Mutations in a minibinder against the type IV pilus assembly protein PilM

The binder covered a surface of PilM, from Cardiobacteriaceae, built from helices, strands and loops, where exposed nonpolar side chains lay among acidic and basic ones. It was a helical minibinder of 92 residues, and each round mutated the best design so far, called the parent. Nothing was measured experimentally; all structures and binding effects were predicted by computation.

Target sequence: MLGKPEIIGVDIGQYSIKVAQIKQSGKAFTANHLAYEVIPPEVRLQRDRVTLSKIVAATLKKQKVNKGQVVLHVNTGDVIMREVNVDASLRGNELEGAIELELNDAIPFGMDQVYFDFDEVPSKKGTRLAVVVRRDVADEKTALLNNLPKTFSKPQVDVDAFAFTRVLKYVSKSDVGKNDRIMLIDIGFSRSRFYVCKGSELLFSREQQIGGNTVNEIIMDVFDIDAESAENRKIGHSFGDEYKDLVLTPYVQTFTEQLHLALDFYEANNVTENPEPIKVIYLTGGGARLSGFVDALGAANVSHNIRLLNLAPYIKLSGSQRSDDALQSGINHALAIGLAMEGTN

Starting binder: SEEPESFEKILEKLLRAFIRELGDFISEDQLERKIEAARKKIRELRRLMRWLKDGGGDPRLAWLIWRKMEFFKDILAFLFVIRRKIEEEREE

The two are predicted to dock like this:
């Protein structure tokens, strides 16, 4: 590993910053650093990117991370993915030029307005999966690192879906065969992101407008209170006996509708080519922590194998971090961990 | 305080309303009219997108048009699934 910087996965979400630095030893991973930092409400609401950049730097400094390569993400919903067929004999600059020509006709941007990359599609010889992102989108992400010391290497930007496929490849080995389909749902604050994979191949992704804020909206409507009060009640679990019937059950019903919508779109886009059912549905993200949610969703959808994503068997915490149950489960850190796996293969 | 709905949230609401509508009565004539309407909208948005791209237009606006076009492609995909199911029921 001489000459390679250590990789630091940094997930800068709407609600929080998650940091993961892991070390691979054989087949095992050890988390050198796992961090979680809630973004102050005023910074979130005002979209104060200058302060956010300072908080990112401070978070890394608190963890004594002072060098390495930060890997950030863009969301799959902000990129264009295209399968491009090119002459299988093309290599190097000729291959890149041929892909660029094909992309230029297929995307809504000039090629000078985007970054693109591509990789082979294992199941389809001569096909490349091209990924295109606007330069301003990617550059806005990397600008959040402007307050890092110069000891850090040039940052890298990854796509959240690919980071998740790396995590799922490890976690799912005992649950599925190499040809089985799996789904992951990353449940955030304003939205949830649905991914379907087979092995390391991403088959489907979709973003739905449901998450922790949906719970807040139910609380606001039921109890006739404002958003800040609803958030405080949700976090504090201050409901008494009415929680299950007035908050959890309606939310699970709405989430079930969104799950079925995502499954319908998966079927609509894959019915003739990929008839195989989804073997397991993993839940992750901060929204998966809602009290009683995973069990209630499973009970409402008994035809599906719904599980909470659990990274604890696969990622060992170092020293001082072992006492935090949330860090041990990895439920908030799956994306950051997947970003940190960039370059481990 | 209240925040205005995002473009993504508005599209999601429209899609949910459309899927709920499809759970009601739909004749084959209504289905074919919806398919043609979606195709027409996609063609219109593709022309607009090409016009903006050729004129060096704002990539943020081009992205919004792209996303609106993808919304109608999703509509079309669901309509084709419905048409296939109707044809299968007749053959059985």

In the starting model, the binder's third helix supplied much of the interface. Its Trp63 and Trp66 lay on a patch formed by target Ile80, Pro108 and Phe109, and its Asp74, Phe78 and Val81 followed the target helix bearing Phe265 and Ala268.

Round 1, Lys85Arg, came out level with the parent in the prediction. The lysine, on the third helix, had no lasting partner, whereas arginine formed a salt bridge with target Glu267. An exposed ion pair may gain little over contact with water, and the lysine was retained.

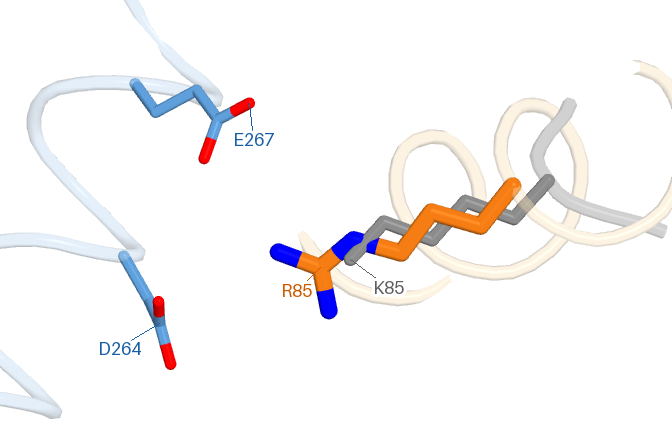
Lys85Arg near target Asp264 and Glu267, with the old side chain gray, the new one orange and target residues blue. These views use one predicted model apiece and draw its polar contacts as dashes; some don't hold up in repeat predictions, and the text doesn't count them.

In round 2, the calculation neither favored nor disfavored Arg60Val. The arginine, early in the third helix, had paired with target Asp136 while sitting near the like charge of target Arg134. Valine only grazed both, so the lost attraction and relieved repulsion may have canceled. The parent stayed.

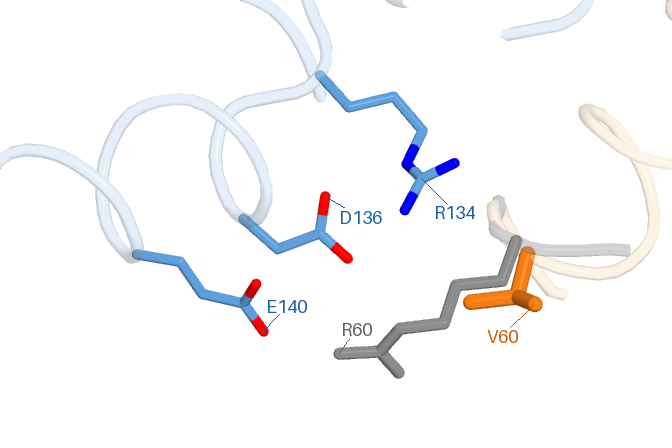
Arg60Val with target Arg134, Asp136 and Glu140.

Round 3, Asp74Thr/Arg84Phe, was strongly disfavored and was dropped. Binder Asp74 had formed a salt bridge with target Arg206 and rested against target Phe265, while binder Arg84 only brushed target Val271. The variant could not be placed reliably on PilM. Loss of the salt bridge was a plausible cause, but neither mutation was tested alone.

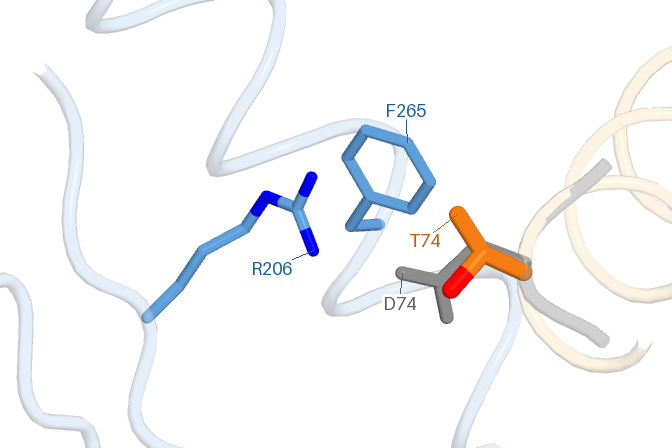
Asp74Thr with target Arg206 and Phe265.

Lys53Leu, in round 4, came out far behind the parent. From the second helix, the lysine had donated hydrogen bonds to the backbone of target Asn104 and Ile107 and lain against target Pro108 and Phe109. A leucine side chain cannot make such bonds, which may explain why no dependable binding arrangement emerged.

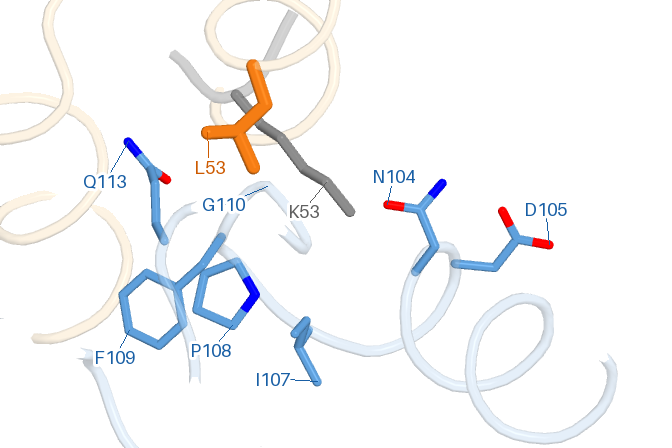
Lys53Leu, overlaid on the parent's pose, with target Asn104, Ile107, Pro108 and Phe109.

Round 5 tried Arg84Val, which left the prediction essentially unchanged and was not kept. The arginine's marginal contact with target Val271 disappeared and valine found no stable partner, suggesting that this third-helix position contributed little.

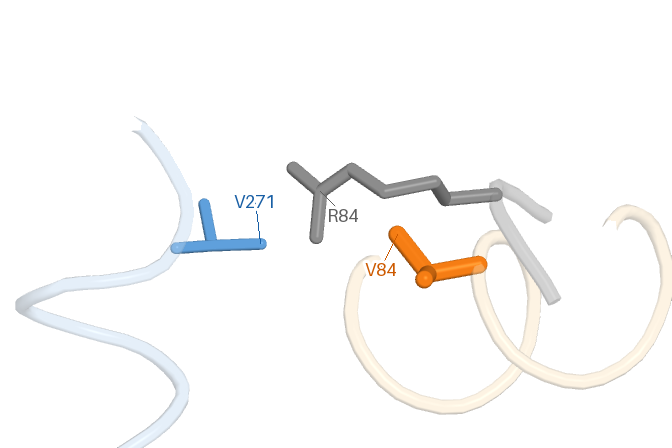
Arg84Val beside target Val271.

Glu3Ala, in round 6, also tied with the parent. Neither side chain, at the start of the first helix, engaged the target consistently. A salt bridge from binder Arg16 to target Glu257 was lost at no apparent cost.

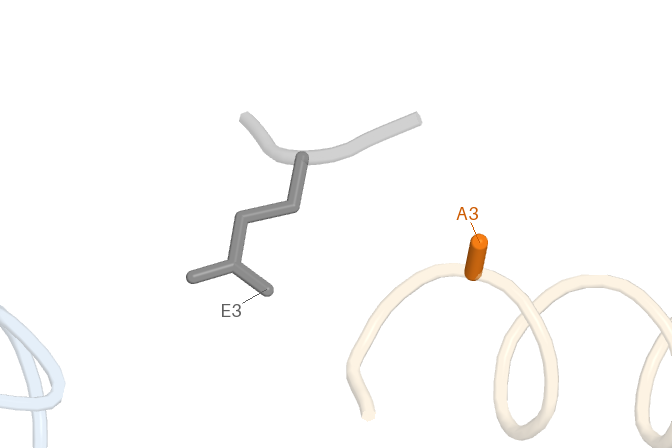
Glu3Ala, with the parent overlaid on the new pose and no target residue near enough to draw.

Round 7 tested Glu3Leu, and the calculation again showed no preference. The larger nonpolar side chain found no hold on the target either, and the same Arg16 bridge was lost. The binder kept Glu3.

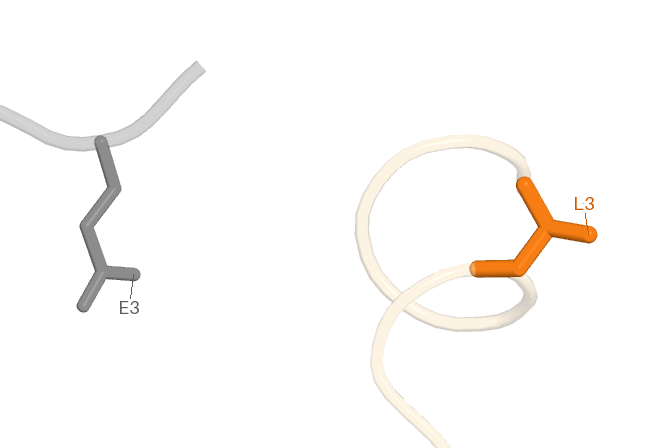
Glu3Leu, with the parent overlaid on the new pose and no target residue within drawing range.

In round 8, Lys53Met was heavily disfavored, leaving the binder's placement uncertain. Methionine resembles lysine's flexible hydrocarbon stem but lacks its charged amino group. Together with the leucine result, this suggested that nonpolar contact with target Pro108 and Phe109 was insufficient without the hydrogen bonds to the neighboring backbone.

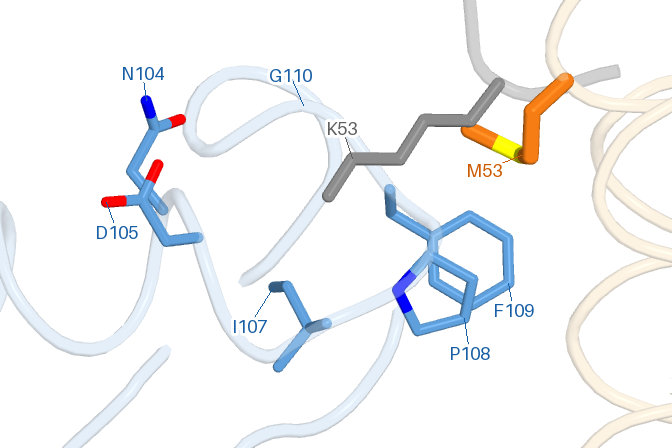
Lys53Met with target Asn104, Ile107, Pro108 and Phe109.

Phe78Leu came out ahead in round 9 and became the parent. The phenylalanine had lain against target Asp264 and Phe265, and leucine kept only the Phe265 contact. The smaller side chain may have fitted this helix face more comfortably, although binder Glu12 also gained a hydrogen bond to the backbone of target Gln209.

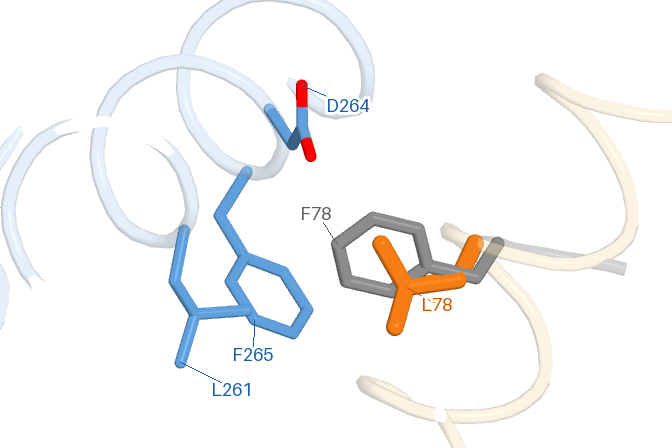
Phe78Leu with target Leu261, Asp264 and Phe265.

Round 10, Gly57Ala/Val81Leu, was favored by the calculation, and both mutations were carried forward. Binder position 57, in a loop, skimmed target Gln113 before and after. At position 81, valine had touched target Ala268, while the longer leucine also reached Asp264 and Glu267. Binder Lys85 gained a salt bridge to that glutamate, and binder Glu12 lost its recent hydrogen bond. Broader packing along the target helix was a reasonable explanation, though the mutations were not separated.

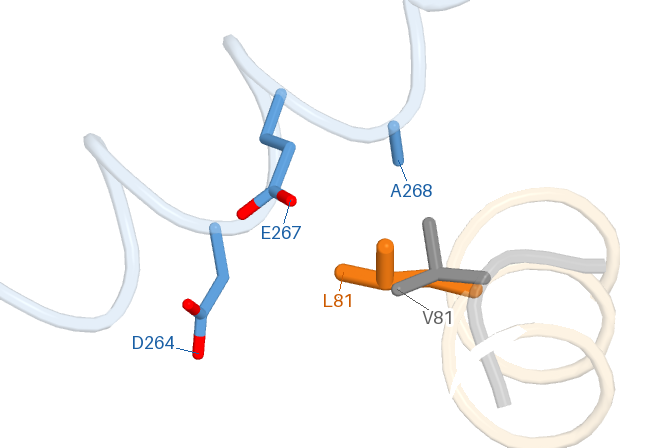
Val81Leu with target Asp264, Glu267 and Ala268.

Glu8Lys/Pro59Glu, in round 11, came out behind and was discarded. On the first helix, Lys8 replaced an unfavorable approach to target Glu207 with salt bridges to target Asp78 and Glu207. It also touched target Arg191, which gained a bridge from binder Glu5. On the third helix, Glu59 kept proline's contacts with target Phe109 and Gln113 and hydrogen-bonded to the latter, but brought negative charge near target Asp136. That repulsion, or losing proline at the start of a helix, may have outweighed the new pairings, but the cost could not be assigned to either mutation.

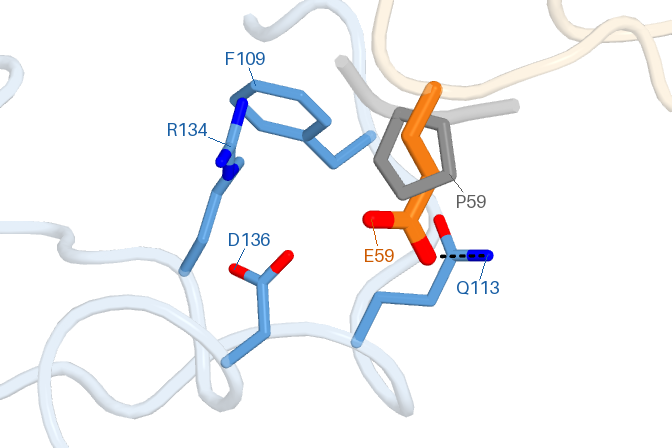
Pro59Glu with target Phe109, Gln113, Arg134 and Asp136.

The calculation disfavored Ala77Phe in round 12. The alanine, on the third helix, had scarcely reached target Ala268 and Asn269, whereas phenylalanine pressed against Asn269. A bulky ring may have been poorly suited to that polar neighbor, and the alanine remained.

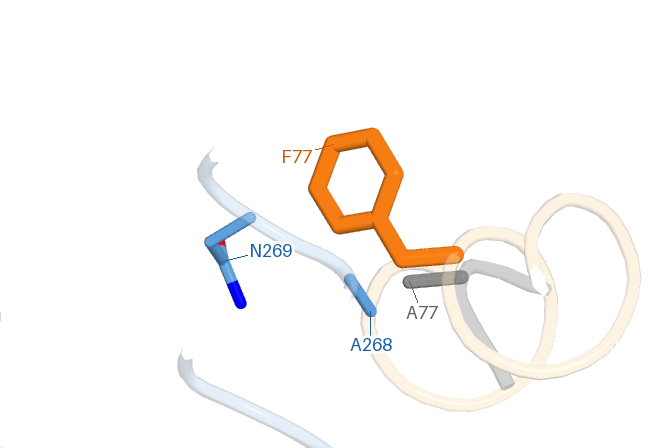
Ala77Phe with target Ala268 and Asn269.

Round 13, Pro4Glu, came out ahead in the prediction and was adopted. Proline had made no persistent contact from the first helix, while glutamate formed a salt bridge with target Arg134, which also came to rest against binder Trp63. The acid probably complemented this basic spot and may have helped position the arginine against the ring.

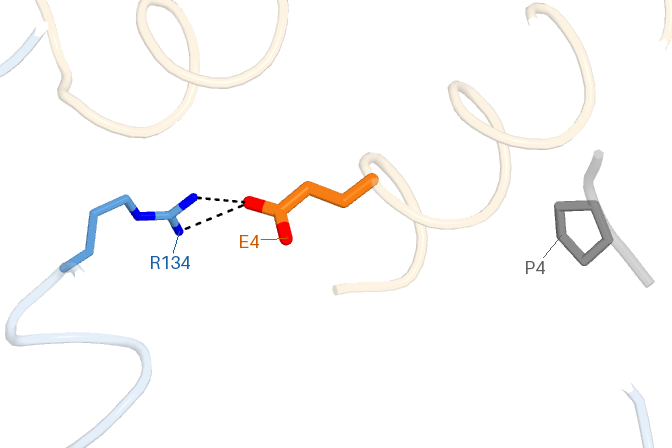
Pro4Glu with target Arg134, the parent overlaid on the new pose.

In round 14, Glu12Arg fell far behind the parent. The glutamate had lain against target Gln209, but arginine made only glancing contact with target Gln258. Binder Leu15 gained packing against target Leu261, yet binder Glu2 and Glu5 lost hold of target Arg47, and binder Glu4 lost target Arg134. The longer, oppositely charged side chain appeared to unsettle the first helix.

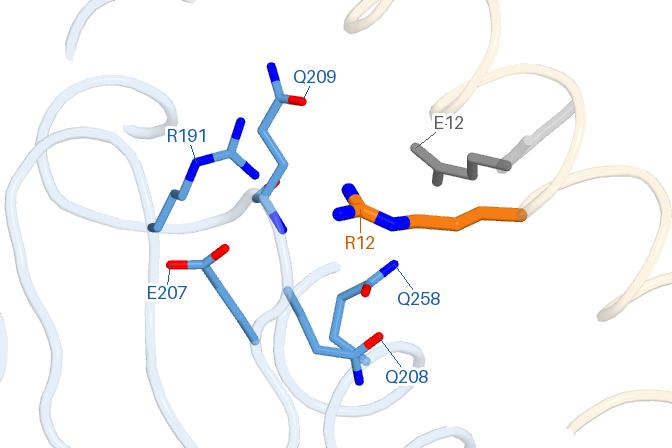
Glu12Arg with target Arg191, Glu207, Gln209 and Gln258, the parent overlaid on the new pose.

Glu12Asp, in round 15, was favored and kept. Aspartate preserved the negative charge and the contact with target Gln209, and binder Arg16 gained a hydrogen bond to that glutamine's backbone. Binder Met49 lost contact with target Pro108, as did binder Leu78 with target Asp264, which it had come to touch in the parent. The shorter acid may have let the first helix settle more favorably.

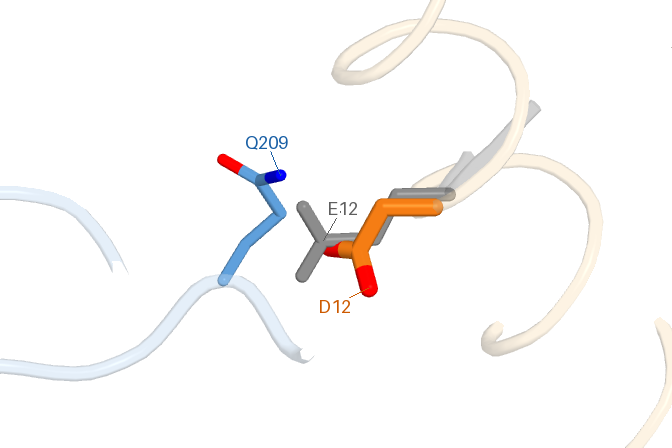
Glu12Asp beside target Gln209.

The best design therefore carried Pro4Glu/Glu12Asp/Gly57Ala/Phe78Leu/Val81Leu. It came out far ahead of the start in the prediction, with a confidently modeled interface.

Final binder: SEEEESFEKILDKLLRAFIRELGDFISEDQLERKIEAARKKIRELRRLMRWLKDGGADPRLAWLIWRKMEFFKDILALLFLIRRKIEEEREE

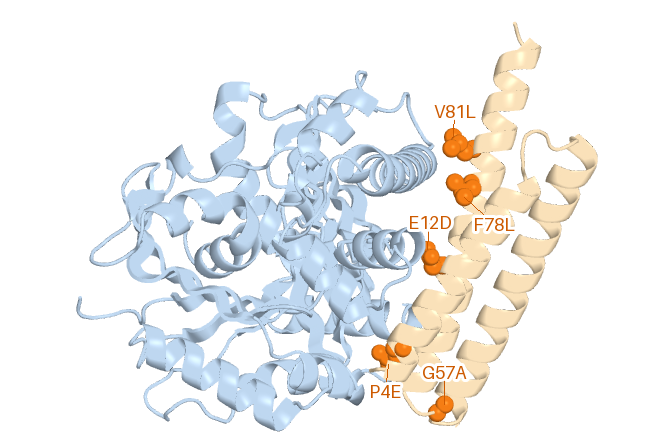
The final complex, with the target pale blue, the binder pale orange and side chains differing from the start as orange spheres.

Overall, the predictions favored a binder with lysine at 53, hydrogen-bonded to the backbone of target Asn104, Ile107 and Phe109. Nearby, binder Trp63 and Trp66 covered the nonpolar patch around target Ile80, though neither was varied. Along the target helix bearing Phe265 and Ala268, the preferred binder had leucines at 78 and 81, a small residue at 77, and Asp74 and Lys85 paired with target Arg206 and Glu267. Its first helix offered glutamates at 2, 4 and 5 to target Arg47, Arg134 and Arg191, and a short acid at 12 beside target Gln209.

The calculation argued against nonpolar replacements at binder position 53, a large ring at 77 and arginine at 12, as well as the pairs Asp74Thr/Arg84Phe and Glu8Lys/Pro59Glu. The single mutations tried at 3, 60, 84 and 85 made little difference, and an added salt bridge did not by itself ensure better predicted binding.